The binder, a nanobody, covers one face of a helix and the neighbouring strand and loops of a DUF2007 domain-containing protein from Halovibrio.

Target: MTQVVSATYNSTMQAVNAYDELISMDFPREKVFFDKDANVVKVIVPDPGQREAQEMLNRHEPVDVQITPYEE

Starting binder: QVQLVESGGGLAKPGGSLRLSCVATGTDFKIVLAGWYRQAPGKDRELVAEILMRGATRYADSVKGRFTISRDDAKNAVYLQMSDLKSEDTAVYYCNILALLLGGSDDDVLDYWGQGTRVTVSS

The predicted pose of the binder on its target:
């Protein structure tokens, strides 16, 4: 149902560009996270938004993308 | 290469306002991500507000509706307008900037911190 989509990037610039795109779109901002030290962007997203979130993260060429279940 | 100068801190009464300024100086850089963090005595540093290069903003729940972050790219400045100040807002406030250095090696994004400016809110 609700999942965490985590993307890891090879550079901080790629990561921050992905973060900026997600925050600029109509995602709930409390559900988007950026770890600038690890170059990781995470999105907590329900099923209707999952494909869009993955497409946006992939646009910035991540080196790894993981999808895990979100637990409340 | 990039130096941050913070100003605007000081003493305020509850309900008052302060405006923090952070001016970044240096050559050939762009501010990619800017934010204000704060650290109260005995607590961990926490994000207060951040603003991205497209202008999107994010705030801590404790300051939403009271604080506003903004940026002026022509001046390389970042501001935090603090309104309706509360005693809980007492802390040292730090400016943080991710800067992309231009004119040299590609992909040079570096993290810079100010030295901090103290804000005290007391009755």
């Amino acid at each position: 149902m609700t999942q965490v989509v985590s993307a890891t990037y090879n550079s901080t610039m790629q990561a921050v560009n992905a973060y900026d795109e997600l925050i600029s779109m109509d995602f709930p901002r409390e559900k988007v996270f950026f770890d600038k030290d690890a170059n990781v962007v995470k999105v907590i997203v329900p099923d209707p938004g999952q494909r869009e979130a993955q497409e946006m993260l992939n646009r910035h060429e991540p080196v790894d993308v993981q999808i895990t279940p979100y637990e409340e | 290469q990039v130096q941050l100068v913070e100003s605007g801190g000081g003493l305020a009464k509850p309900g008052g306002s302060l405006r923090l300024s952070c001016v970044a100086t240096g050559t050939d850089f762009k501010i990619v991500l800017a934010g204000w963090y704060r650290q109260a005595p005995g607590k961990d540093r926490e994000l207060v507000a951040e603003i991205l290069m497209r202008g999107a903003t994010r705030y801590a729940d404790s300051v939403k509706g009271r604080f506003t972050i903004s940026r002026d790219d022509a001046k390389n400045a970042v501001y935090l307008q603090m309104s309706d100040l509360k005693s809980e807002d007492t802390a040292v406030y730090y400016c943080n900037i991710l800067a992309l250095l231009l004119g040299g090696s590609d992909d040079d994004v570096l993290d810079y911190w100010g030295q901090g400016t103290r804000v005290t809110v007391s009755s």

All structures and outcomes here are computed predictions, and none comes from an assay. Numbering runs sequentially along each chain, not by an antibody scheme. Residues belong to the binder unless marked as the target's. Each design makes swaps in the reference, the best binder so far.

## Design 1

Problem: What do L33M, R54T and D108E do to the starting binder?

Solution: It ranks about the same, so the reference stays. In CDR2, T54 trades arginine's salt bridge with target D20 for a hydrogen bond. In CDR1, M33 keeps target F34 and adds target Y19. Position 108 makes no steady contact either way.

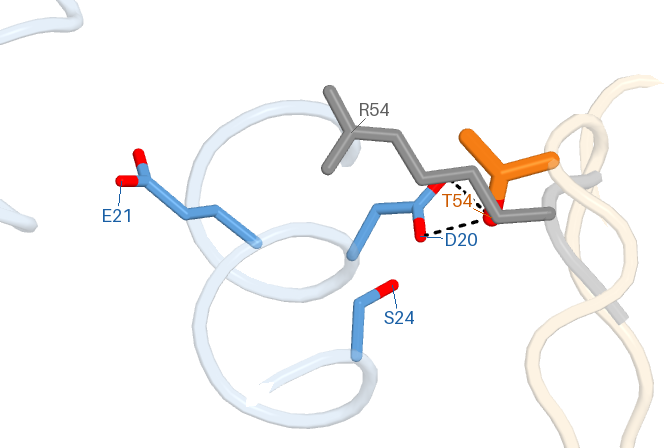
R54T beside target D20 and S24, with the old side chain gray, the new one orange and target residues blue. These views use one predicted model apiece and draw its polar contacts as dashes; the text follows the consensus of the predictions, so the two can differ.

## Design 2

Problem: How do L52F, T57A and V109Y fare?

Solution: They rank worse, with no reliable pose. L52 lay against target Y19 and D20, and V109 in CDR3 against target T12 and M13. Aromatic rings may be too bulky there.

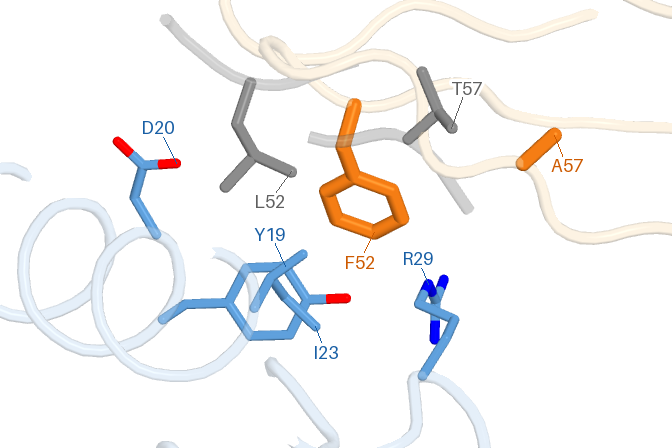
L52F and T57A near target Y19, D20 and I23.

## Design 3

Problem: Where do V32W, A56M and D111Y land?

Solution: They come out behind in the prediction, and the pose is uncertain. Tryptophan may overfill valine's place against target M13 and V16, while tyrosine cannot keep D111's salt bridge to target K36.

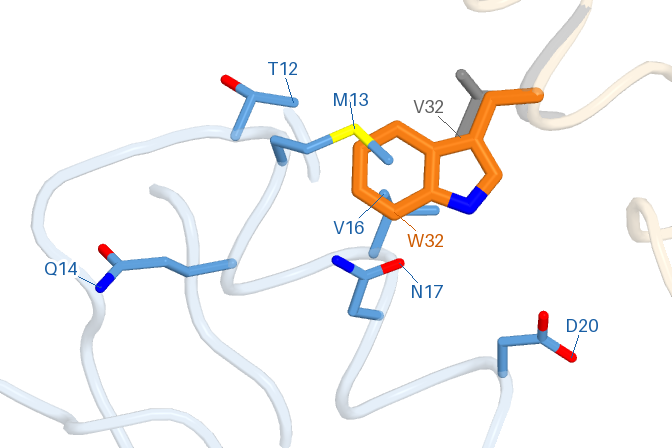
V32W, overlaid on the reference pose, near target M13 and V16.

## Design 4

Problem: What follows from L52V and V109P?

Solution: The design ranks better and becomes the reference. V52 keeps leucine's partners and adds target I23, while P109 still covers target T12 and M13. Elsewhere, L33 reaches target Y19, and the M53 backbone hydrogen-bonds to target D20. Valine may let CDR2 settle closer and proline may stiffen CDR3, but their effects cannot be separated.

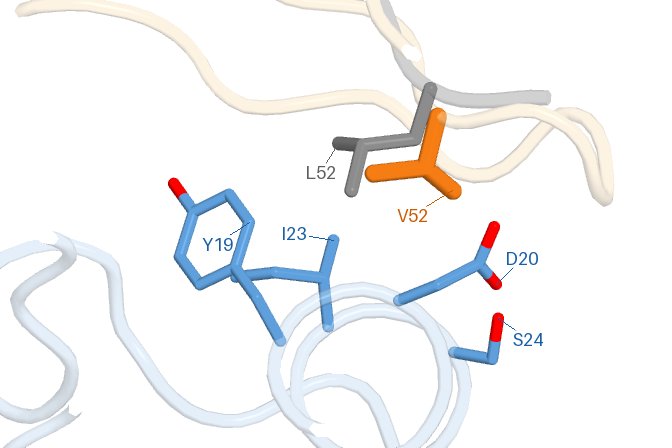
L52V among target Y19, D20 and I23.

## Design 5

Problem: How do A56H, R58M and D111S compare?

Solution: They come out ahead in the prediction and are kept. H56 hydrogen-bonds to target S24. M58 gives up arginine's hydrogen bonds for nonpolar contact with target I23 and V32. S111 drops the salt bridge to target K36, but that lysine now pairs with binder E50 and hydrogen-bonds to framework Y37, which plausibly compensates.

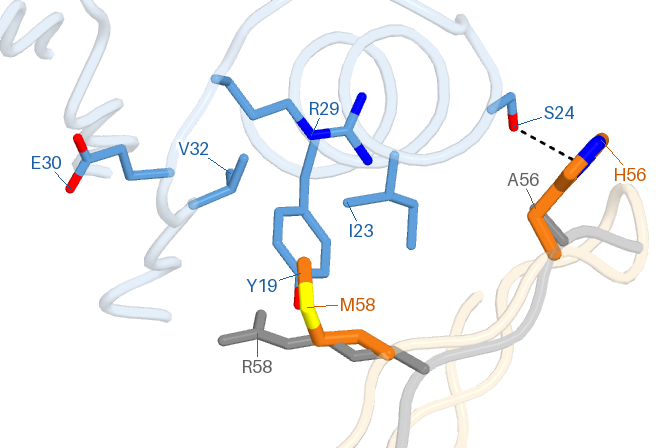
R58M and A56H near target I23, S24 and V32.

## Design 6

Problem: What happens with M58Q, L100K and D108G?

Solution: The design ranks far worse and has no dependable pose. Polar side chains replace M58 and L100, which lay on target I23 and M13 respectively. Glycine also removes the aspartate that hydrogen-bonded to the backbone of target T12 and M13. Any of these could be costly.

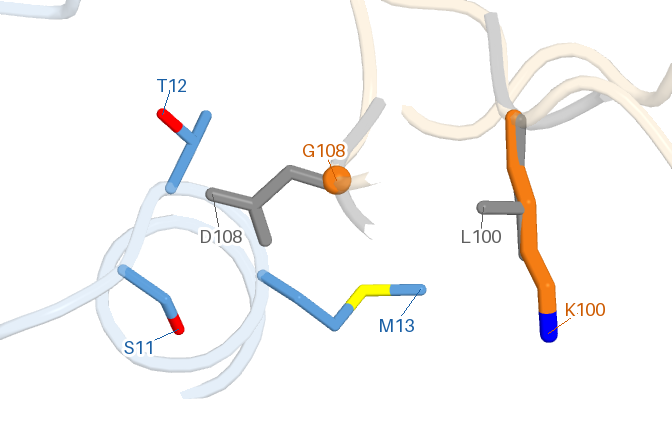
D108G and L100K, overlaid on the reference pose, near target S11, T12 and M13.

## Design 7

Problem: What is the effect of L98I and L100V?

Solution: The pair comes out far behind in the prediction, leaving the pose unresolved. L98 touched target V16, F34 and K36, and L100 touched target M13. Both replacements stay hydrophobic but branch nearer the backbone, suggesting that shape matters in this part of CDR3.

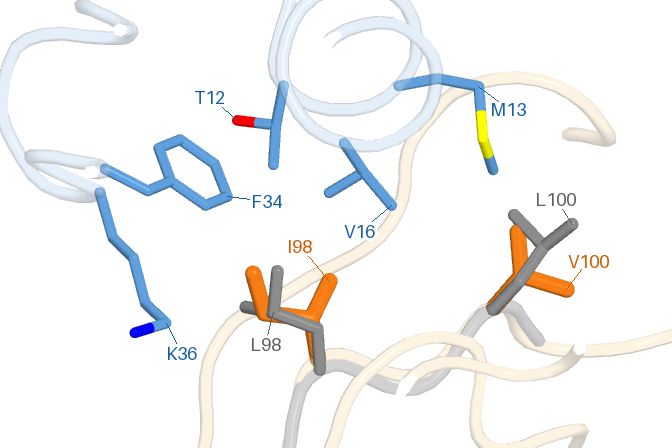
L98I and L100V near target M13, V16, F34 and K36.

## Design 8

Problem: How do V32I, R54E and P109A rank?

Solution: They rank far worse, without a trustworthy pose. R54E puts a negative charge where arginine paired with target D20, so repulsion is plausible. Extra bulk against target V16 or the loss of proline's rigidity may contribute.

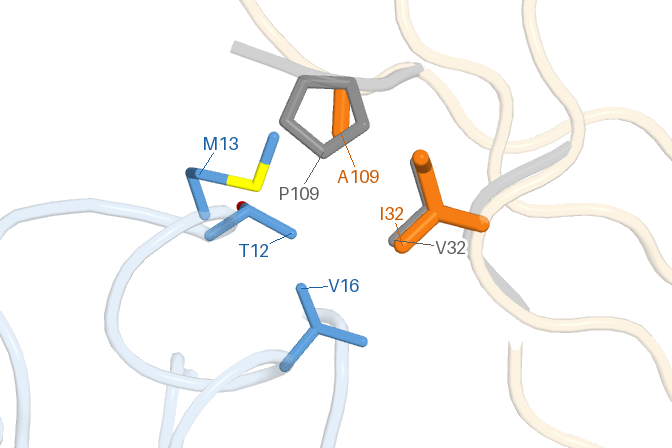
P109A and V32I, overlaid on the reference pose, near target T12, M13 and V16.

## Design 9

Problem: What comes of L33M, L98F and P109K?

Solution: They fall far behind in the prediction, and placement is uncertain. L33M is tolerated in design 1, so suspicion falls on a ring crowding target F34 and K36, or on lysine replacing proline against target T12 and M13.

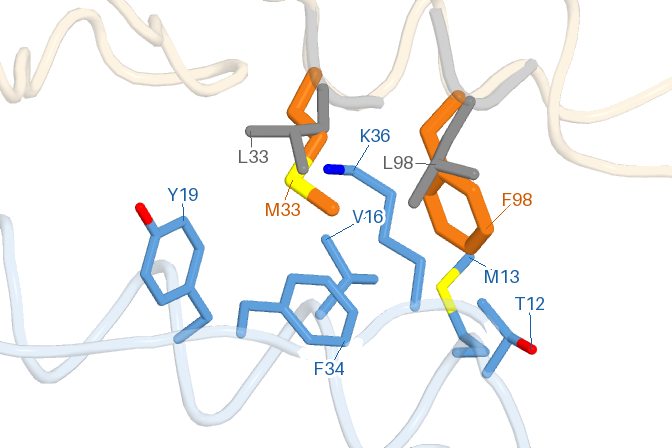
L33M and L98F, overlaid on the reference pose, near target Y19, F34 and K36.

## Design 10

Problem: Where do R54T, T57V and D108E leave the binder?

Solution: It ranks better and becomes the reference. T54 replaces the salt bridge to target D20 with a hydrogen bond, and H56 shifts its own hydrogen bond from target S24 to target D20. V57 grazes target I23, and E108 still holds the backbone of target T12. R54T and D108E bring no gain in design 1, so valine or the changed surroundings may make the difference.

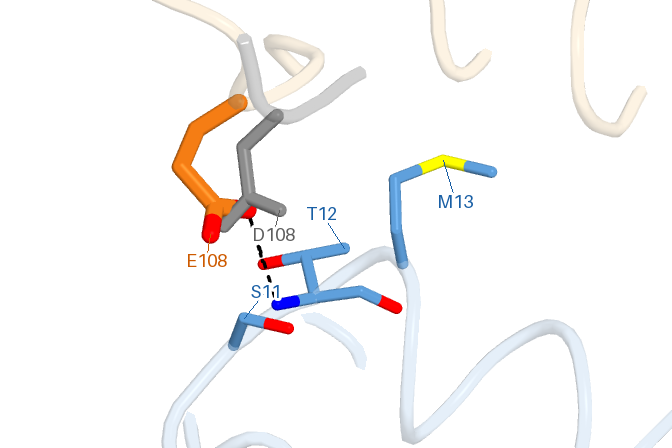
D108E beside target S11, T12 and M13.

## Design 11

Problem: How do V32I, E50F and L98T fare?

Solution: They rank far worse, and no clear pose emerges. Phenylalanine can supply neither E50's hydrogen bond to target Y19 nor its salt bridge to target K36. Threonine also offers that lysine less nonpolar surface than L98 did, so the cause may be shared.

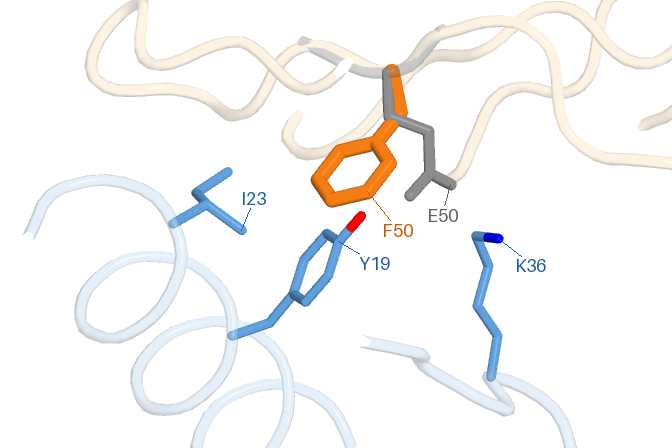
E50F, overlaid on the reference pose, near target Y19 and K36.

## Design 12

Problem: What do E50F and H56Y do together?

Solution: They come out far behind in the prediction, with the pose in doubt. Losing E50's polar contacts is again a likely cause, though tyrosine may also fit poorly where H56 met target D20, I23 and S24.

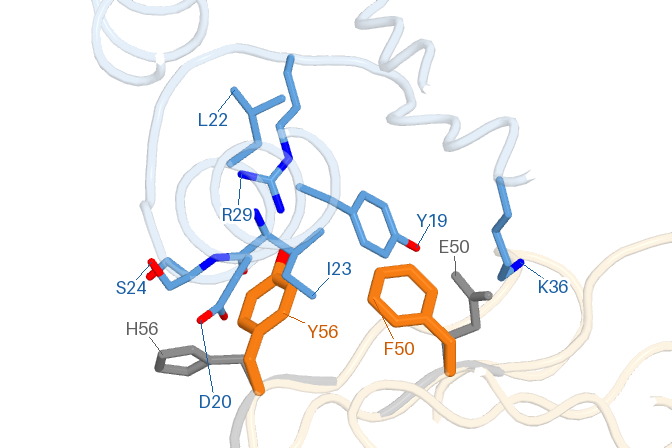
H56Y and E50F, overlaid on the reference pose, near target Y19, D20, S24 and K36.

## Design 13

Problem: What results from E50I, V52K and P109N?

Solution: The design ranks far worse and cannot be placed reliably. Lysine at 52 could in principle pair with target D20, but it may be too long. Meanwhile, target K36 loses its acidic partner, and target T12 and M13 lose the proline ring.

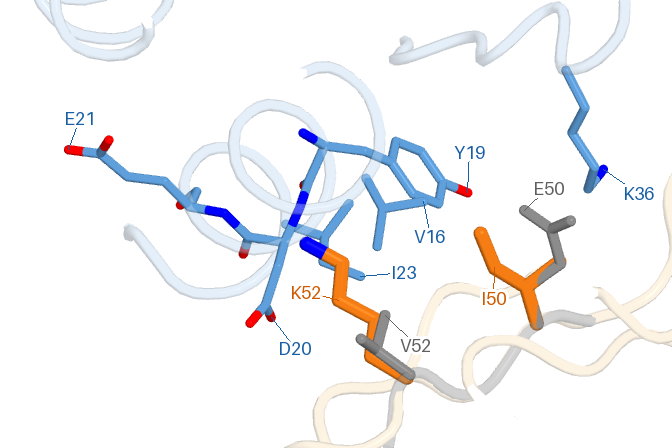
V52K and E50I, overlaid on the reference pose, near target Y19, D20 and K36.

## Design 14

Problem: How do V32L, H56Q and N96E compare?

Solution: The prediction puts them far behind. L32 loses valine's contact with target V16, and Q56 loses histidine's hydrogen bond to target D20. E96 gains a salt bridge to target K36, but E50 already provides one, and burying a second acid may cost more than it returns.

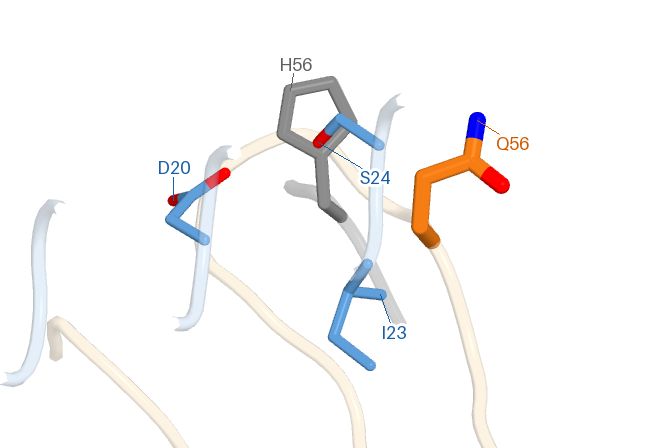
H56Q beside target D20, I23 and S24.

## Design 15

Problem: What happens with L33M and D107G?

Solution: The design ranks about level, and the reference stands. Methionine covers target Y19, F34 and K36 just as leucine does. D107 only brushed target M13, so there is apparently little to lose.

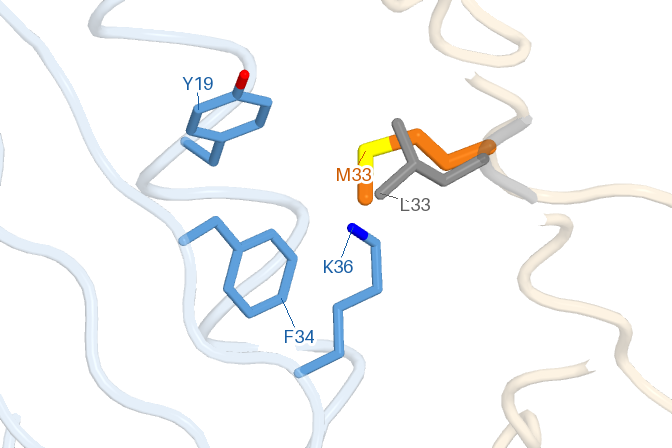
L33M beside target Y19, F34 and K36.

## Design 16

Problem: Where do V52L and N96L land?

Solution: They rank far worse, with no credible pose. V52L restores the larger side chain beside target D20, undoing part of design 4. N96L puts a nonpolar group near the charge of target K36. Either could be responsible.

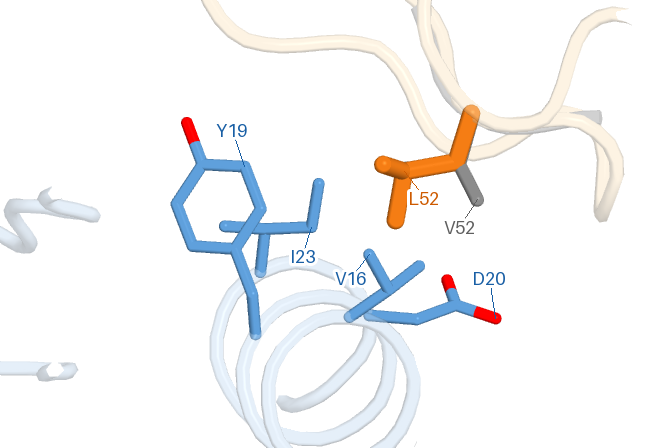
V52L, overlaid on the reference pose, near target Y19, D20 and I23.

## Design 17

Problem: What is the effect of A34G, M53I and M58L?

Solution: The design comes out ahead in the prediction and becomes the reference. L58 keeps methionine's contact with target I23 and adds target Y19, perhaps filling that hydrophobic patch better. Positions 34 and 53 have no steady target contact before or after, so contacts cannot explain any part they play.

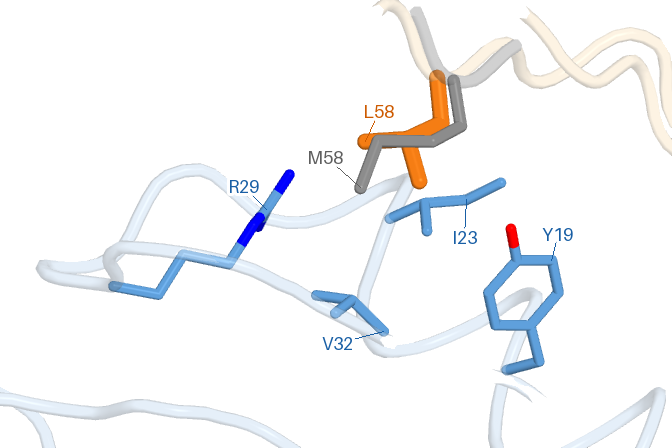
M58L beside target Y19 and I23.

## Design 18

Problem: How do L33S, L58F and D107N rank?

Solution: They rank far worse, and the pose is unsettled. Serine is probably too small and polar to replace L33 against target Y19, F34 and K36, while phenylalanine may crowd target Y19 and I23. Position 107, which tolerates glycine in design 15, is a less likely cause.

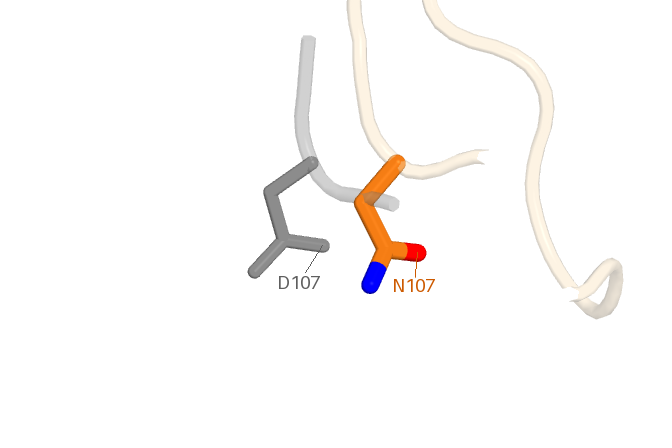
D107N, overlaid on the reference pose, with no target residue close enough to draw.

## Design 19

Problem: What follows from V57L and N96A?

Solution: They come out far behind in the prediction, lacking a firm pose. In the reference, N96 rests against target K36 and hydrogen-bonds to it, a bond alanine's side chain cannot make. V57 only skims target I23, so N96A seems the likelier cause, though it is not tested alone.

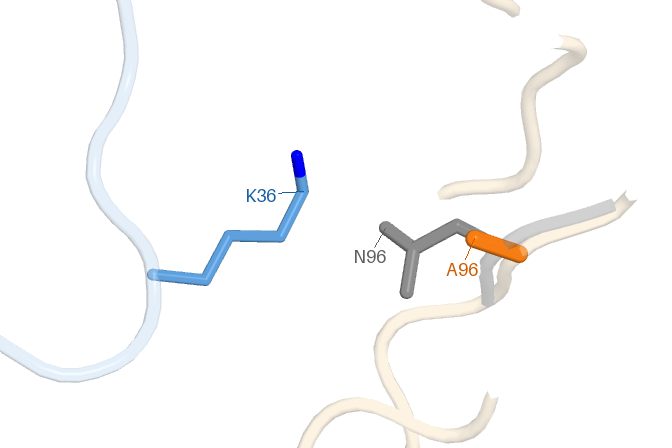
N96A, overlaid on the reference pose, near target K36.

## What the target wants

Design 17 is the best overall and ranks far better than the start in the prediction. It accumulates the swaps of designs 4, 5, 10 and 17.

Final binder: QVQLVESGGGLAKPGGSLRLSCVATGTDFKIVLGGWYRQAPGKDRELVAEIVITGHVLYADSVKGRFTISRDDAKNAVYLQMSDLKSEDTAVYYCNILALLLGGSDDEPLSYWGQGTRVTVSS

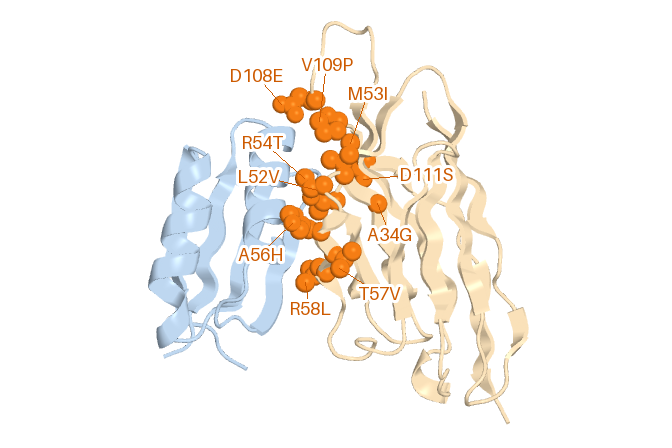
The final complex, with the target pale blue, the binder pale orange and side chains that differ from the start as orange spheres.

The predictions favor moderately sized nonpolar side chains across the helix and strand: V32 on target M13 and V16, L33 and L98 on target F34 and K36, L58 on target Y19 and I23, and P109 on target T12 and M13. Methionine also serves at 33.

They also favor specific polar partners. E50, Y37 and N96 surround target K36, with E50 also bonding to target Y19. T54 and H56 hydrogen-bond to target D20 beside a compact V52, and an acid at 108 meets the start of the helix at target T12.

Because the swaps come in groups, what to avoid is an inference. The predictions disfavor designs that enlarge V32 or V52, replace E50, N96 or L98, shrink L33, put an acid at 54, or introduce large aromatic rings at the contact positions tried.